# Editing a nanobody against a CS domain protein from Oxyrrhis marina

A lone tyrosine sat among the strands of this binding site, offering a ring to pack against and a hydroxyl to hydrogen-bond with. It belonged to the target, a CS domain-containing protein from Oxyrrhis marina, and the binder was a 117-residue nanobody. All structures and outcomes here were computed, and none was checked at the bench.

Target sequence: MAAPLADQGLYSEKPDVNVGRLATSVQERKEWVASVGHWREIETGVSFAESERRVTVYLPLPGIQDLPQGNICVWLTECSAEVRVVDLHGHNFVFAAPELYAPIDAEASEYRVGSDKVVLKLAKRASARGWDRWERIRR

Starting nanobody: QVQLQESGGGLVQAGGSLRLSCKASGITVSDYDMTWYRQAPGKERELVALINEDGDPATVDSVKGRFTISRDNVQNTVYLEMNNLKPEDTAVYYCNADMLRGSSSYWGQGTQVTVSS

The two are predicted to dock like this:
């Protein structure tokens, strides 16, 4: 895919952070993912920082700061996170956490682009005891 | 005129320790995400450790438990404490400052770390 469809008019009224063209349904996202082609997993160098109320995930993606923002798609729910990057130096990348370690408040969560990385700022959802510590990103 | 000056690199035997420093001028380190990257010959630059503006640290799995990032706001300096060093840690280590909301990004010149087996 040469260019993103940044003006598709997709809405996210719920847990995601205005993330992209596939926000309308899980099935449409699956079809789009298959249609794009081969995806490389973002595994090496992933890290996170934890505070009382937030988990911040750092996804290493050299050169990402020069990519059009429409090529970056992020889906957040209360229990999952997925980032897909299209056409970064001719390759497509995915980070998927289909079961996050603990629930998040997706509406209070966001993403940002930094030097050679994407930053997911995940707002923790309070439990009966406050905010749970995260020992890892995935359950 | 922003400057990030790395120091503390050198030659060390496997199993040894080093402490890298990144002294900043022209910016206040606590306003930035401060990151250590490294680049070995023939490899892409990779993130090693970061301390965000809130003071929360992060490290990649390959150095977790061995490397510790910290920040001294009085000295305006970020540190990378490296313990139990391995030959695969050999690289030039770079300090980076990102202000994500403002898209400002600054890099140091790098300091060489060489770990002999």
């Amino acid at each position: 895919m040469a260019a993103p469809l940044a003006d598709q008019g997709l809405y996210s009224e719920k847990p995601d952070v205005n993330v992209g063209r596939l926000a309308t349904s899980v099935q449409e996202r699956k079809e789009w993912v298959a249609s794009v082609g081969h995806w490389r997993e973002i595994e090496t160098g992933v890290s996170f920082a934890e505070s009382e109320r937030r988990v911040t995930v750092y996804l290493p993606l050299p050169g990402i700061q020069d990519l059009p923002q429409g090529n970056i798609c992020v889906w957040l729910t209360e229990c999952s996170a997925e980032v897909r990057v299209v056409d970064l130096h001719g390759h497509n990348f995915v980070f998927a956490a289909p079961e996050l370690y603990a629930p998040i408040d997706a509406e209070a969560s966001e993403y940002r682009v930094g030097s050679d990385k994407v930053v997911l700022k995940l707002a923790k959802r309070a439990s009966a005891r406050g905010w749970d510590r995260w020992e890892r990103i995935r359950r | 005129q922003v400057q990030l000056q790395e120091s503390g690199g050198g030659l060390v035997q496997a199993g040894g320790s080093l402490r890298l420093s990144c002294k900043a001028s022209g910016i206040t380190v606590s306003d930035y995400d401060m990151t250590w990257y490294r680049q070995a010959p023939g490899k892409e630059r990779e993130l090693v450790a970061l301390i965000n503006e809130d003071g929360d640290p992060a490290t990649v799995d390959s150095v977790k438990g061995r490397f510790t990032i910290s920040r001294d706001n009085v000295q305006n300096t970020v540190y990378l404490e490296m313990n139990n060093l391995k030959p695969e840690d050999t690289a030039v280590y770079y300090c980076n400052a990102d202000m994500l909301r403002g898209s400002s990004s600054y890099w140091g010149q790098g300091t060489q770390v060489t770990v002999s087996s």

Numbering runs sequentially along each chain, without an antibody scheme. The nanobody's CDR2 lay against that tyrosine, Tyr58, while its CDR3 and framework met the target around Ser115, Asp116 and Lys117. Each design was made from the best one so far, called the parent sequence.

## Arg101 to Leu

The binder's Arg101, in CDR3, formed a salt bridge with the target's Glu110 but also sat near the like charge of Lys121. After the edit to Leu, the binder was predicted to hold the target more loosely than the parent sequence did. Leucine made no lasting contact, so the bridge was probably worth more than the repulsion cost.

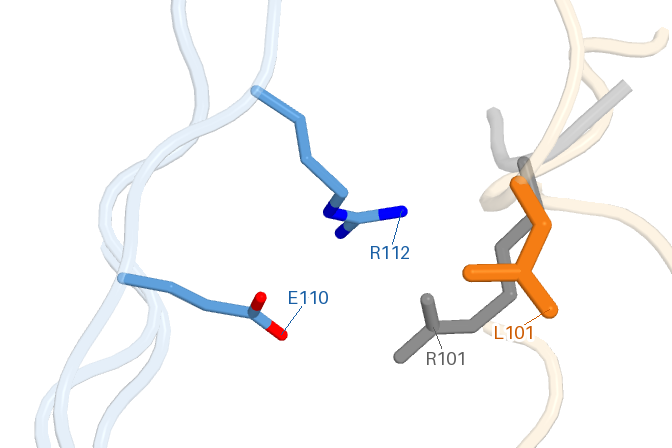
Arg101 to Leu near Glu110 and Arg112, with the old side chain gray, the new one orange and target residues blue. Each close-up shows one of several predicted models, with close polar atoms joined by dashes; the text follows the consensus of the predictions, so the two can differ.

## Pro57 to Tyr

Pro57, in the binder's CDR2, only grazed the target's Phe48 and Ala49. With Tyr introduced there, predicted binding weakened sharply. No reliable pose emerged. Proline's rigidity may have shaped the loop, or the larger ring may not have fitted.

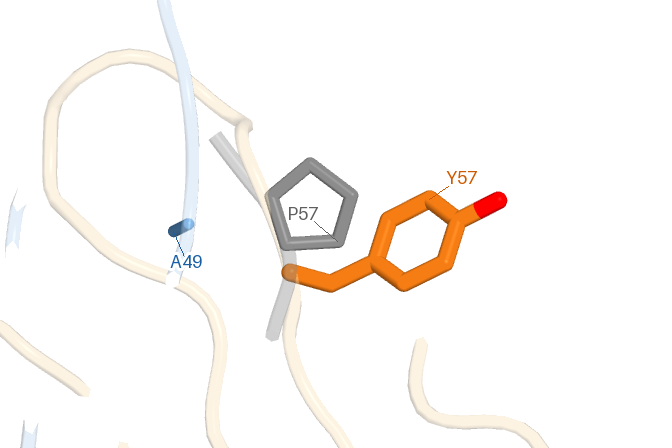
Pro57 to Tyr beside the target's Ala49.

## Asp98 to Tyr

The binder's Asp98, in CDR3, packed against the target's Ser115, hydrogen-bonded to its backbone and side chain, and formed a salt bridge with Lys117. The Tyr variant was a far weaker binder than the parent sequence in the model. It could not be placed with confidence, plausibly because a bulky, neutral ring cannot replace a compact carboxylate beside a lysine.

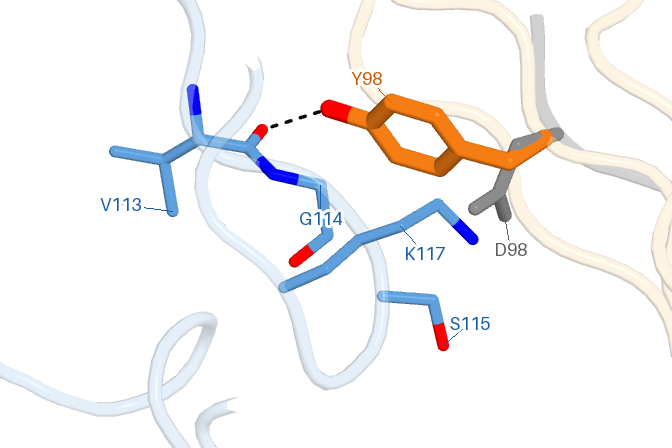
Asp98 to Tyr with the target's Val113, Gly114, Ser115 and Lys117.

## Thr35 to Ser

Thr35, in the binder's CDR1, brushed the target's Lys117. According to the prediction, the Ser variant bound worse than the parent sequence. Serine brushed Lys117 too, so the contacts did not explain the loss.

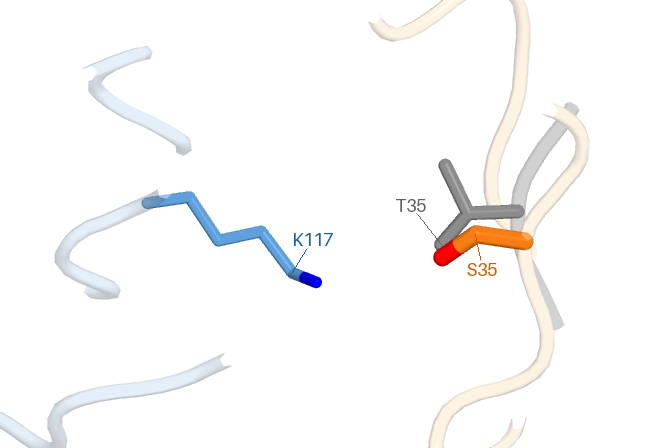
Thr35 to Ser beside the target's Lys117.

## Glu53 to Thr

The binder's Glu53, in CDR2, lay just within reach of the target's Lys121. Changing it to Thr was predicted to reduce affinity. Threonine had no stable partner, and the binder's Asp56 stopped packing on Glu50, although its Tyr37 gained packing on Asp116. A negative charge near Lys121 probably helped even without close contact.

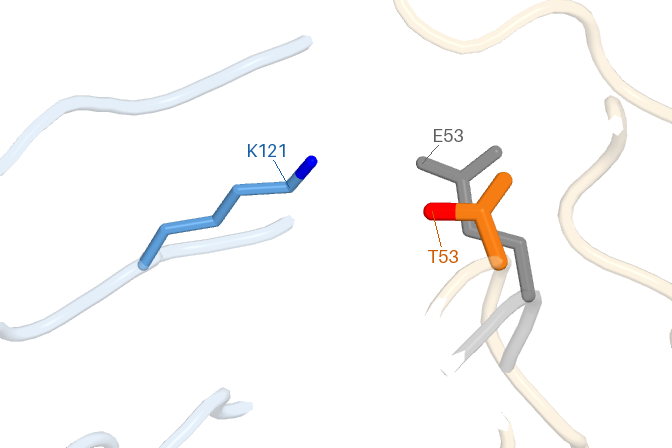
Glu53 to Thr near the target's Lys121.

## Leu50 to Val and Asp98 to Ser

The binder's Leu50, in CDR2, rested against the target's Tyr58, while Asp98 held Ser115 and Lys117. After these edits to Val and Ser, the modelled hold was far looser than the parent's. The pose became uncertain. A shorter hydrophobic side chain, the missing charge or both could have been responsible.

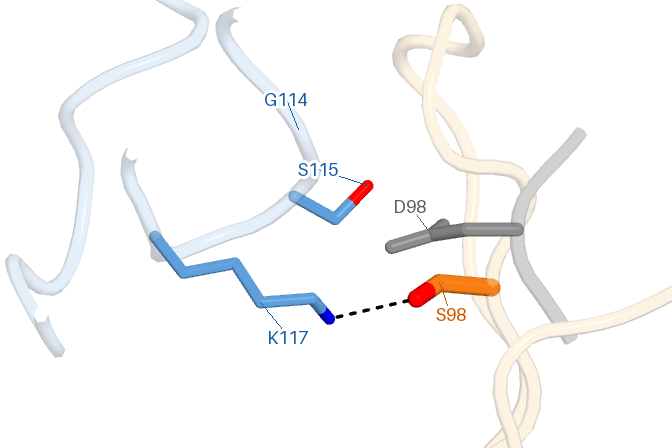
Asp98 to Ser with the target's Gly114, Ser115 and Lys117.

## Leu50 to Ile and Asp98 to Asn

Here the binder's Leu50, against the target's Tyr58, became its isomer Ile, and Asp98, against Ser115 and Lys117, became its amide Asn. With both introduced, computed binding fell steeply. Again there was no trustworthy pose. Asparagine kept aspartate's size, which suggested that charge mattered, but isoleucine's different branching could also have hurt.

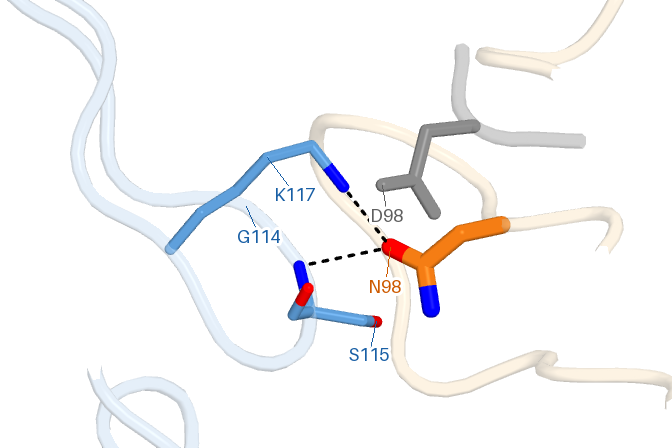
Asp98 to Asn with the target's Gly114, Ser115 and Lys117.

## Thr35 to Ala and Asp98 to Ser

Both binder residues met the target's Lys117, Thr35 lightly and Asp98 through its salt bridge. The Ala and Ser variant was predicted to be a much weaker binder than the parent sequence. It had no dependable pose, like every design that replaced Asp98. That pattern pointed to the carboxylate, though only the Tyr edit had tested the position alone.

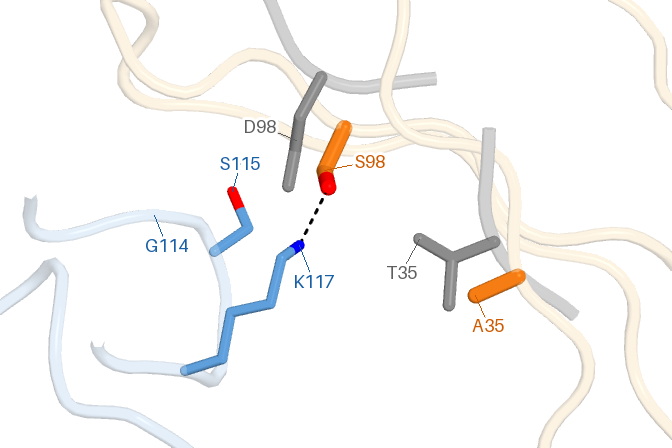
Asp98 to Ser and Thr35 to Ala with the target's Gly114, Ser115 and Lys117.

## Asn96 to Asp and Leu100 to Glu

In the binder's CDR3, Asn96 skimmed the target's Ser115 and Lys117, and Leu100 packed against Arg112 and Val119. According to the prediction, the variant with Asp and Glu bound worse than the parent sequence.

The pose shifted, leaving Asp96 in faint contact with Ser115, and Glu100 with Arg112 and Val113. The binder's Asp98 gained a salt bridge to Arg112, and its Arg101 reached the backbones of Leu67 and Val113, but its Arg45–Asp116 bridge and Ser105–Ser115 hydrogen bond disappeared. Added negative charge may have been a poor trade for hydrophobic packing, although neither edit was isolated.

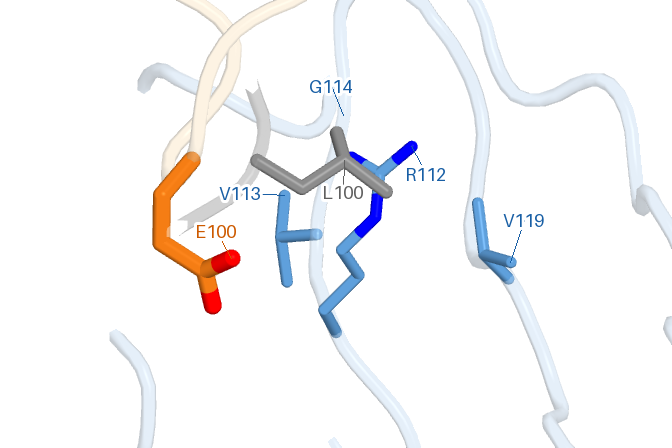
Leu100 to Glu with the target's Arg112, Val113, Gly114 and Val119.

## Thr59 to Ile

Thr59, in the binder's CDR2, had only a glancing contact with the target's Ser47. The edit to Ile was predicted to enhance affinity, and this design became the parent sequence. Isoleucine touched Ser47 just as lightly, while the binder's Tyr37 gained packing on Asp116. The effect may have been indirect, since the local contacts offered no explanation.

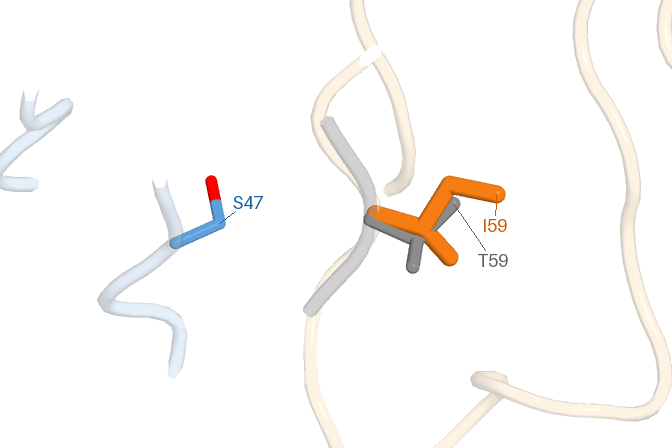
Thr59 to Ile beside the target's Ser47.

## Asp56 to Asn and Ser103 to Asn

The binder's Asp56, in CDR2, packed against the target's Glu50 and Ser51, while Ser103, in CDR3, had no regular partner. After both became Asn, the binder was predicted to hold on more tightly than the parent sequence, and both edits were carried forward. Asn56 kept the same packing and Asn103 stayed free. Removing a negative charge beside Glu50 was a plausible benefit, but the edits were not tested apart.

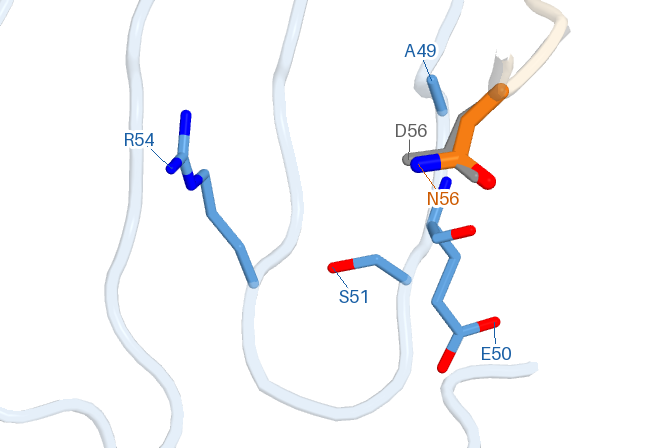
Asp56 to Asn with the target's Ala49, Glu50, Ser51 and Arg54.

## Asp33 to Glu and Asp54 to Gln

Asp33, in the binder's CDR1, grazed the target's Tyr58, and Asp54, in CDR2, made no consistent contact. With Glu and Gln introduced, predicted binding weakened greatly.

Yet Glu33 packed against Tyr58, hydrogen-bonded to it and formed a salt bridge with Lys117. The binder's Tyr37 also picked up a hydrogen bond to Lys117, while Gln54 stayed unengaged. These contacts did not account for the result, a reminder that a busier interface need not be a better one.

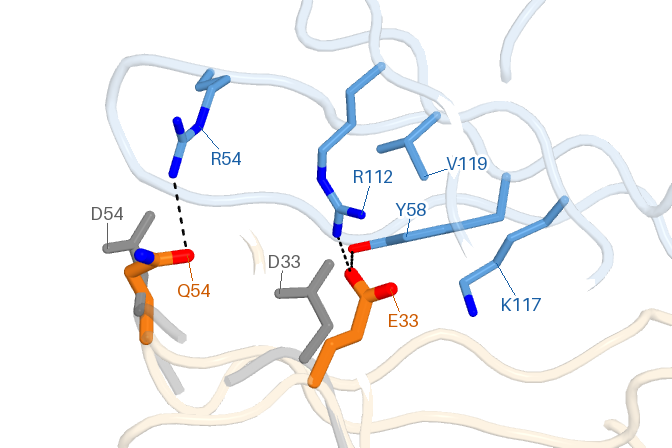
Asp33 to Glu and Asp54 to Gln with the target's Arg54, Tyr58, Arg112, Lys117 and Val119.

## Asn52 to Gln and Asn56 to Tyr

In the binder's CDR2, Asn52 hydrogen-bonded to the target's Tyr58, and Asn56 lay against Glu50 and Ser51. The Gln and Tyr variant was a far weaker binder than the parent sequence in the model. Its placement was unreliable. Both side chains had grown, and either might have crowded the target's strands.

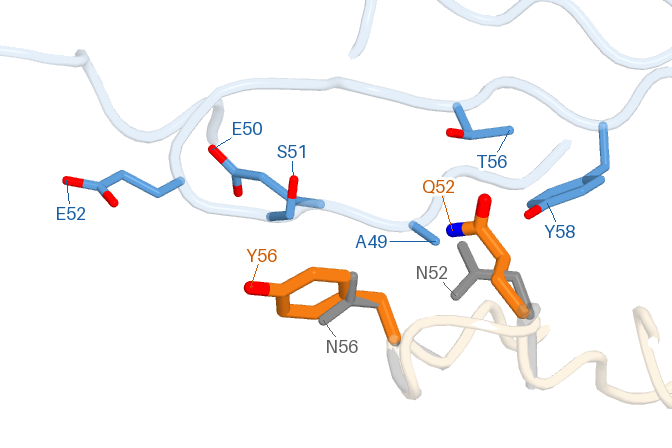
Asn52 to Gln and Asn56 to Tyr, overlaid on the parent's pose, with the target's Ala49, Glu50, Ser51, Glu52, Thr56 and Tyr58.

## Asp33 to Val and Ser105 to Gly

The binder's Asp33 lightly touched the target's Tyr58, and Ser105, in CDR3, hydrogen-bonded to Ser115. According to the prediction, the variant with Val and Gly bound better, and it became the parent sequence.

Val33 made no lasting contact and Gly105 only brushed Ser115. However, the binder's Gly102 now formed a backbone-to-backbone hydrogen bond with Val113, its Ser104 backbone bonded to Ser115, and its Tyr37 bonded to Lys117. In exchange, its Leu50 and Asn56 lost packing on Lys117 and Ser51 respectively, and Asp98 lost its bond to the Ser115 side chain. Glycine's flexibility may have let CDR3 settle along the target's strand, though Val33 could share the credit.

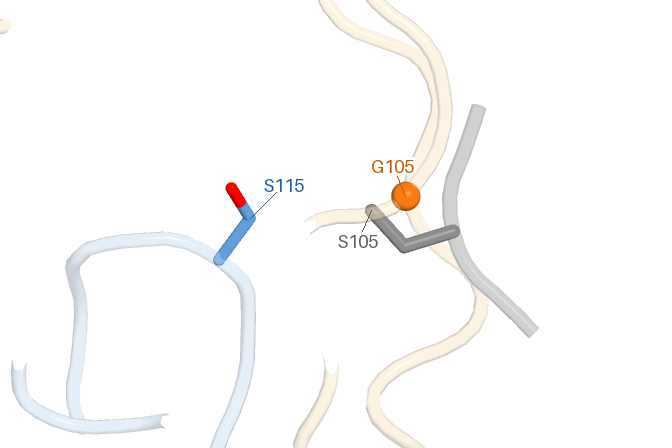
Ser105 to Gly beside the target's Ser115.

## Leu50 to Gln

The binder's Leu50 still packed against the target's Tyr58. Changing it to Gln was predicted to reduce affinity severely.

Glutamine kept that packing and added a hydrogen bond to Ser47, and the binder's Thr35 and Asp98 gained bonds to Lys117 and Ser115 respectively. But its Asn52 lost the bond to Tyr58, Glu53 lost a salt bridge it had by then formed with Lys121, and Asp98 stopped packing on Ser115. Considering the Val and Ile designs too, leucine's particular nonpolar shape seemed to suit this spot.

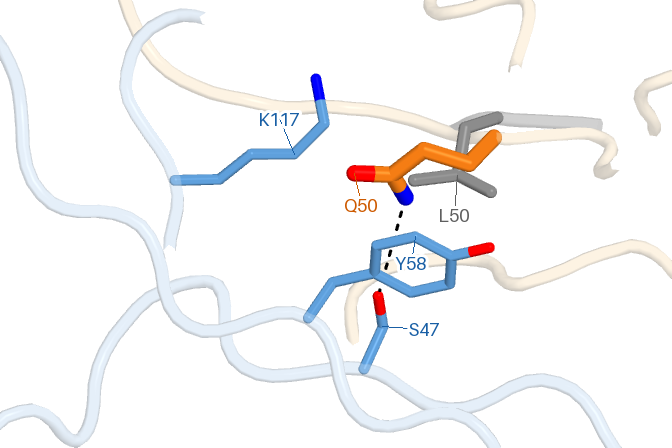
Leu50 to Gln with the target's Ser47, Tyr58 and Lys117.

## Asn56 to Ser and Gly102 to Val

The binder's Asn56 now only skimmed the target's Ala49, Glu50 and Ser51, while Gly102 paired with the Val113 backbone. After the edits to Ser and Val, the modelled hold was far looser than the parent's.

Ser56 bonded to the Glu50 backbone and Asp98 regained a bond to Ser115. But Val102 lost contact, and the binder's Ser104–Ser115 and Glu53–Lys121 links went too. Valine may have blocked a backbone shape open to glycine, although Ser56 could not be ruled out.

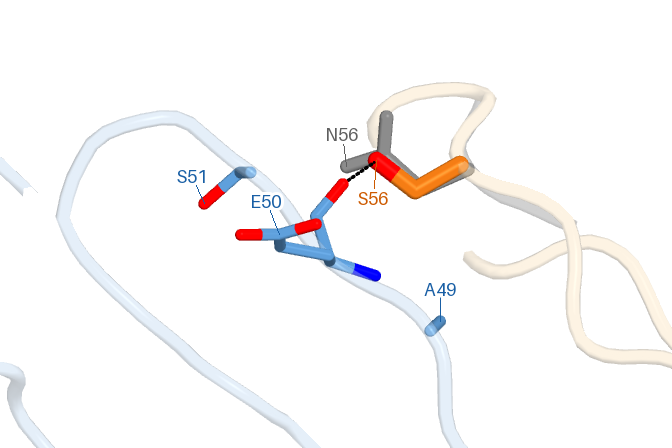
Asn56 to Ser with the target's Ala49, Glu50 and Ser51.

## Asn56 to Arg and Asn96 to Ile

The binder's Asn56 sat loosely by the target's Ala49, Glu50 and Ser51, and Asn96 now hydrogen-bonded to Ser115. With Arg and Ile introduced, predicted binding weakened.

Arg56 packed on Ser51 without bridging to Glu50, and Ile96 merely grazed Ser115. The binder's Thr35 gained a bond to Lys117, its Tyr37 switched from Lys117 to the Asp116 backbone, and its Arg101 paired with the Val113 backbone, while Glu53 lost Lys121. The lost polar contacts may have outweighed the gains, but neither edit could be singled out.

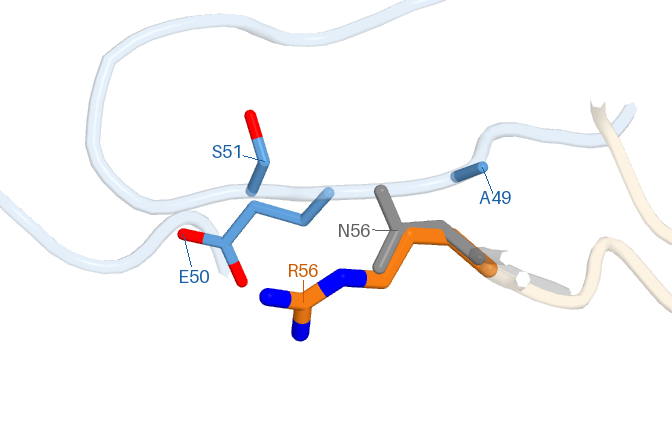
Asn56 to Arg with the target's Ala49, Glu50 and Ser51.

## The resulting nanobody

The best design carried Asp33 to Val, Asp56 to Asn, Thr59 to Ile, Ser103 to Asn and Ser105 to Gly. It was predicted to bind far better than the starting nanobody, with a confidently modelled interface.

Final sequence: QVQLQESGGGLVQAGGSLRLSCKASGITVSDYVMTWYRQAPGKERELVALINEDGNPAIVDSVKGRFTISRDNVQNTVYLEMNNLKPEDTAVYYCNADMLRGNSGYWGQGTQVTVSS

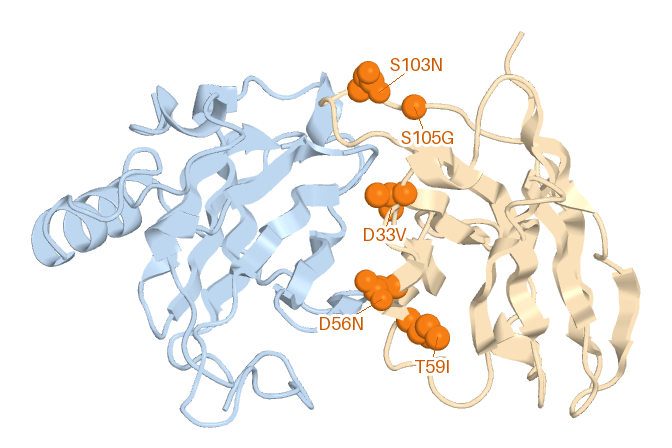
The final complex, with the target pale blue, the binder pale orange and the changed side chains as orange spheres.

## What this target wants

The predictions favored a compact acid at binder position 98, facing the target's Ser115 and Lys117. Around it, the binder's Tyr37 and Asn96 supplied hydrogen bonds and its Arg45 paired with Asp116. At the target's Tyr58, they favored leucine at binder position 50 and a short amide at 52, with Ala58 and Val60 packing nearby on the target's Phe48 and Gly45 respectively.

They also favored keeping the binder's Glu53 opposite Lys121, its hydrophobic Leu100 against Arg112 and Val119, and its Thr35, Pro57 and Arg101. Isoleucine helped at position 59. The best design had a neutral amide at 56 and glycines at 102 and 105, with the CDR3 backbone bonded to Val113 and Ser115, though those positions were only edited in pairs.

The edits to avoid, in these models, were removing the Asp98 carboxylate, making position 50 polar, putting bulky rings into CDR2, and adding side-chain contacts at the expense of those already in place.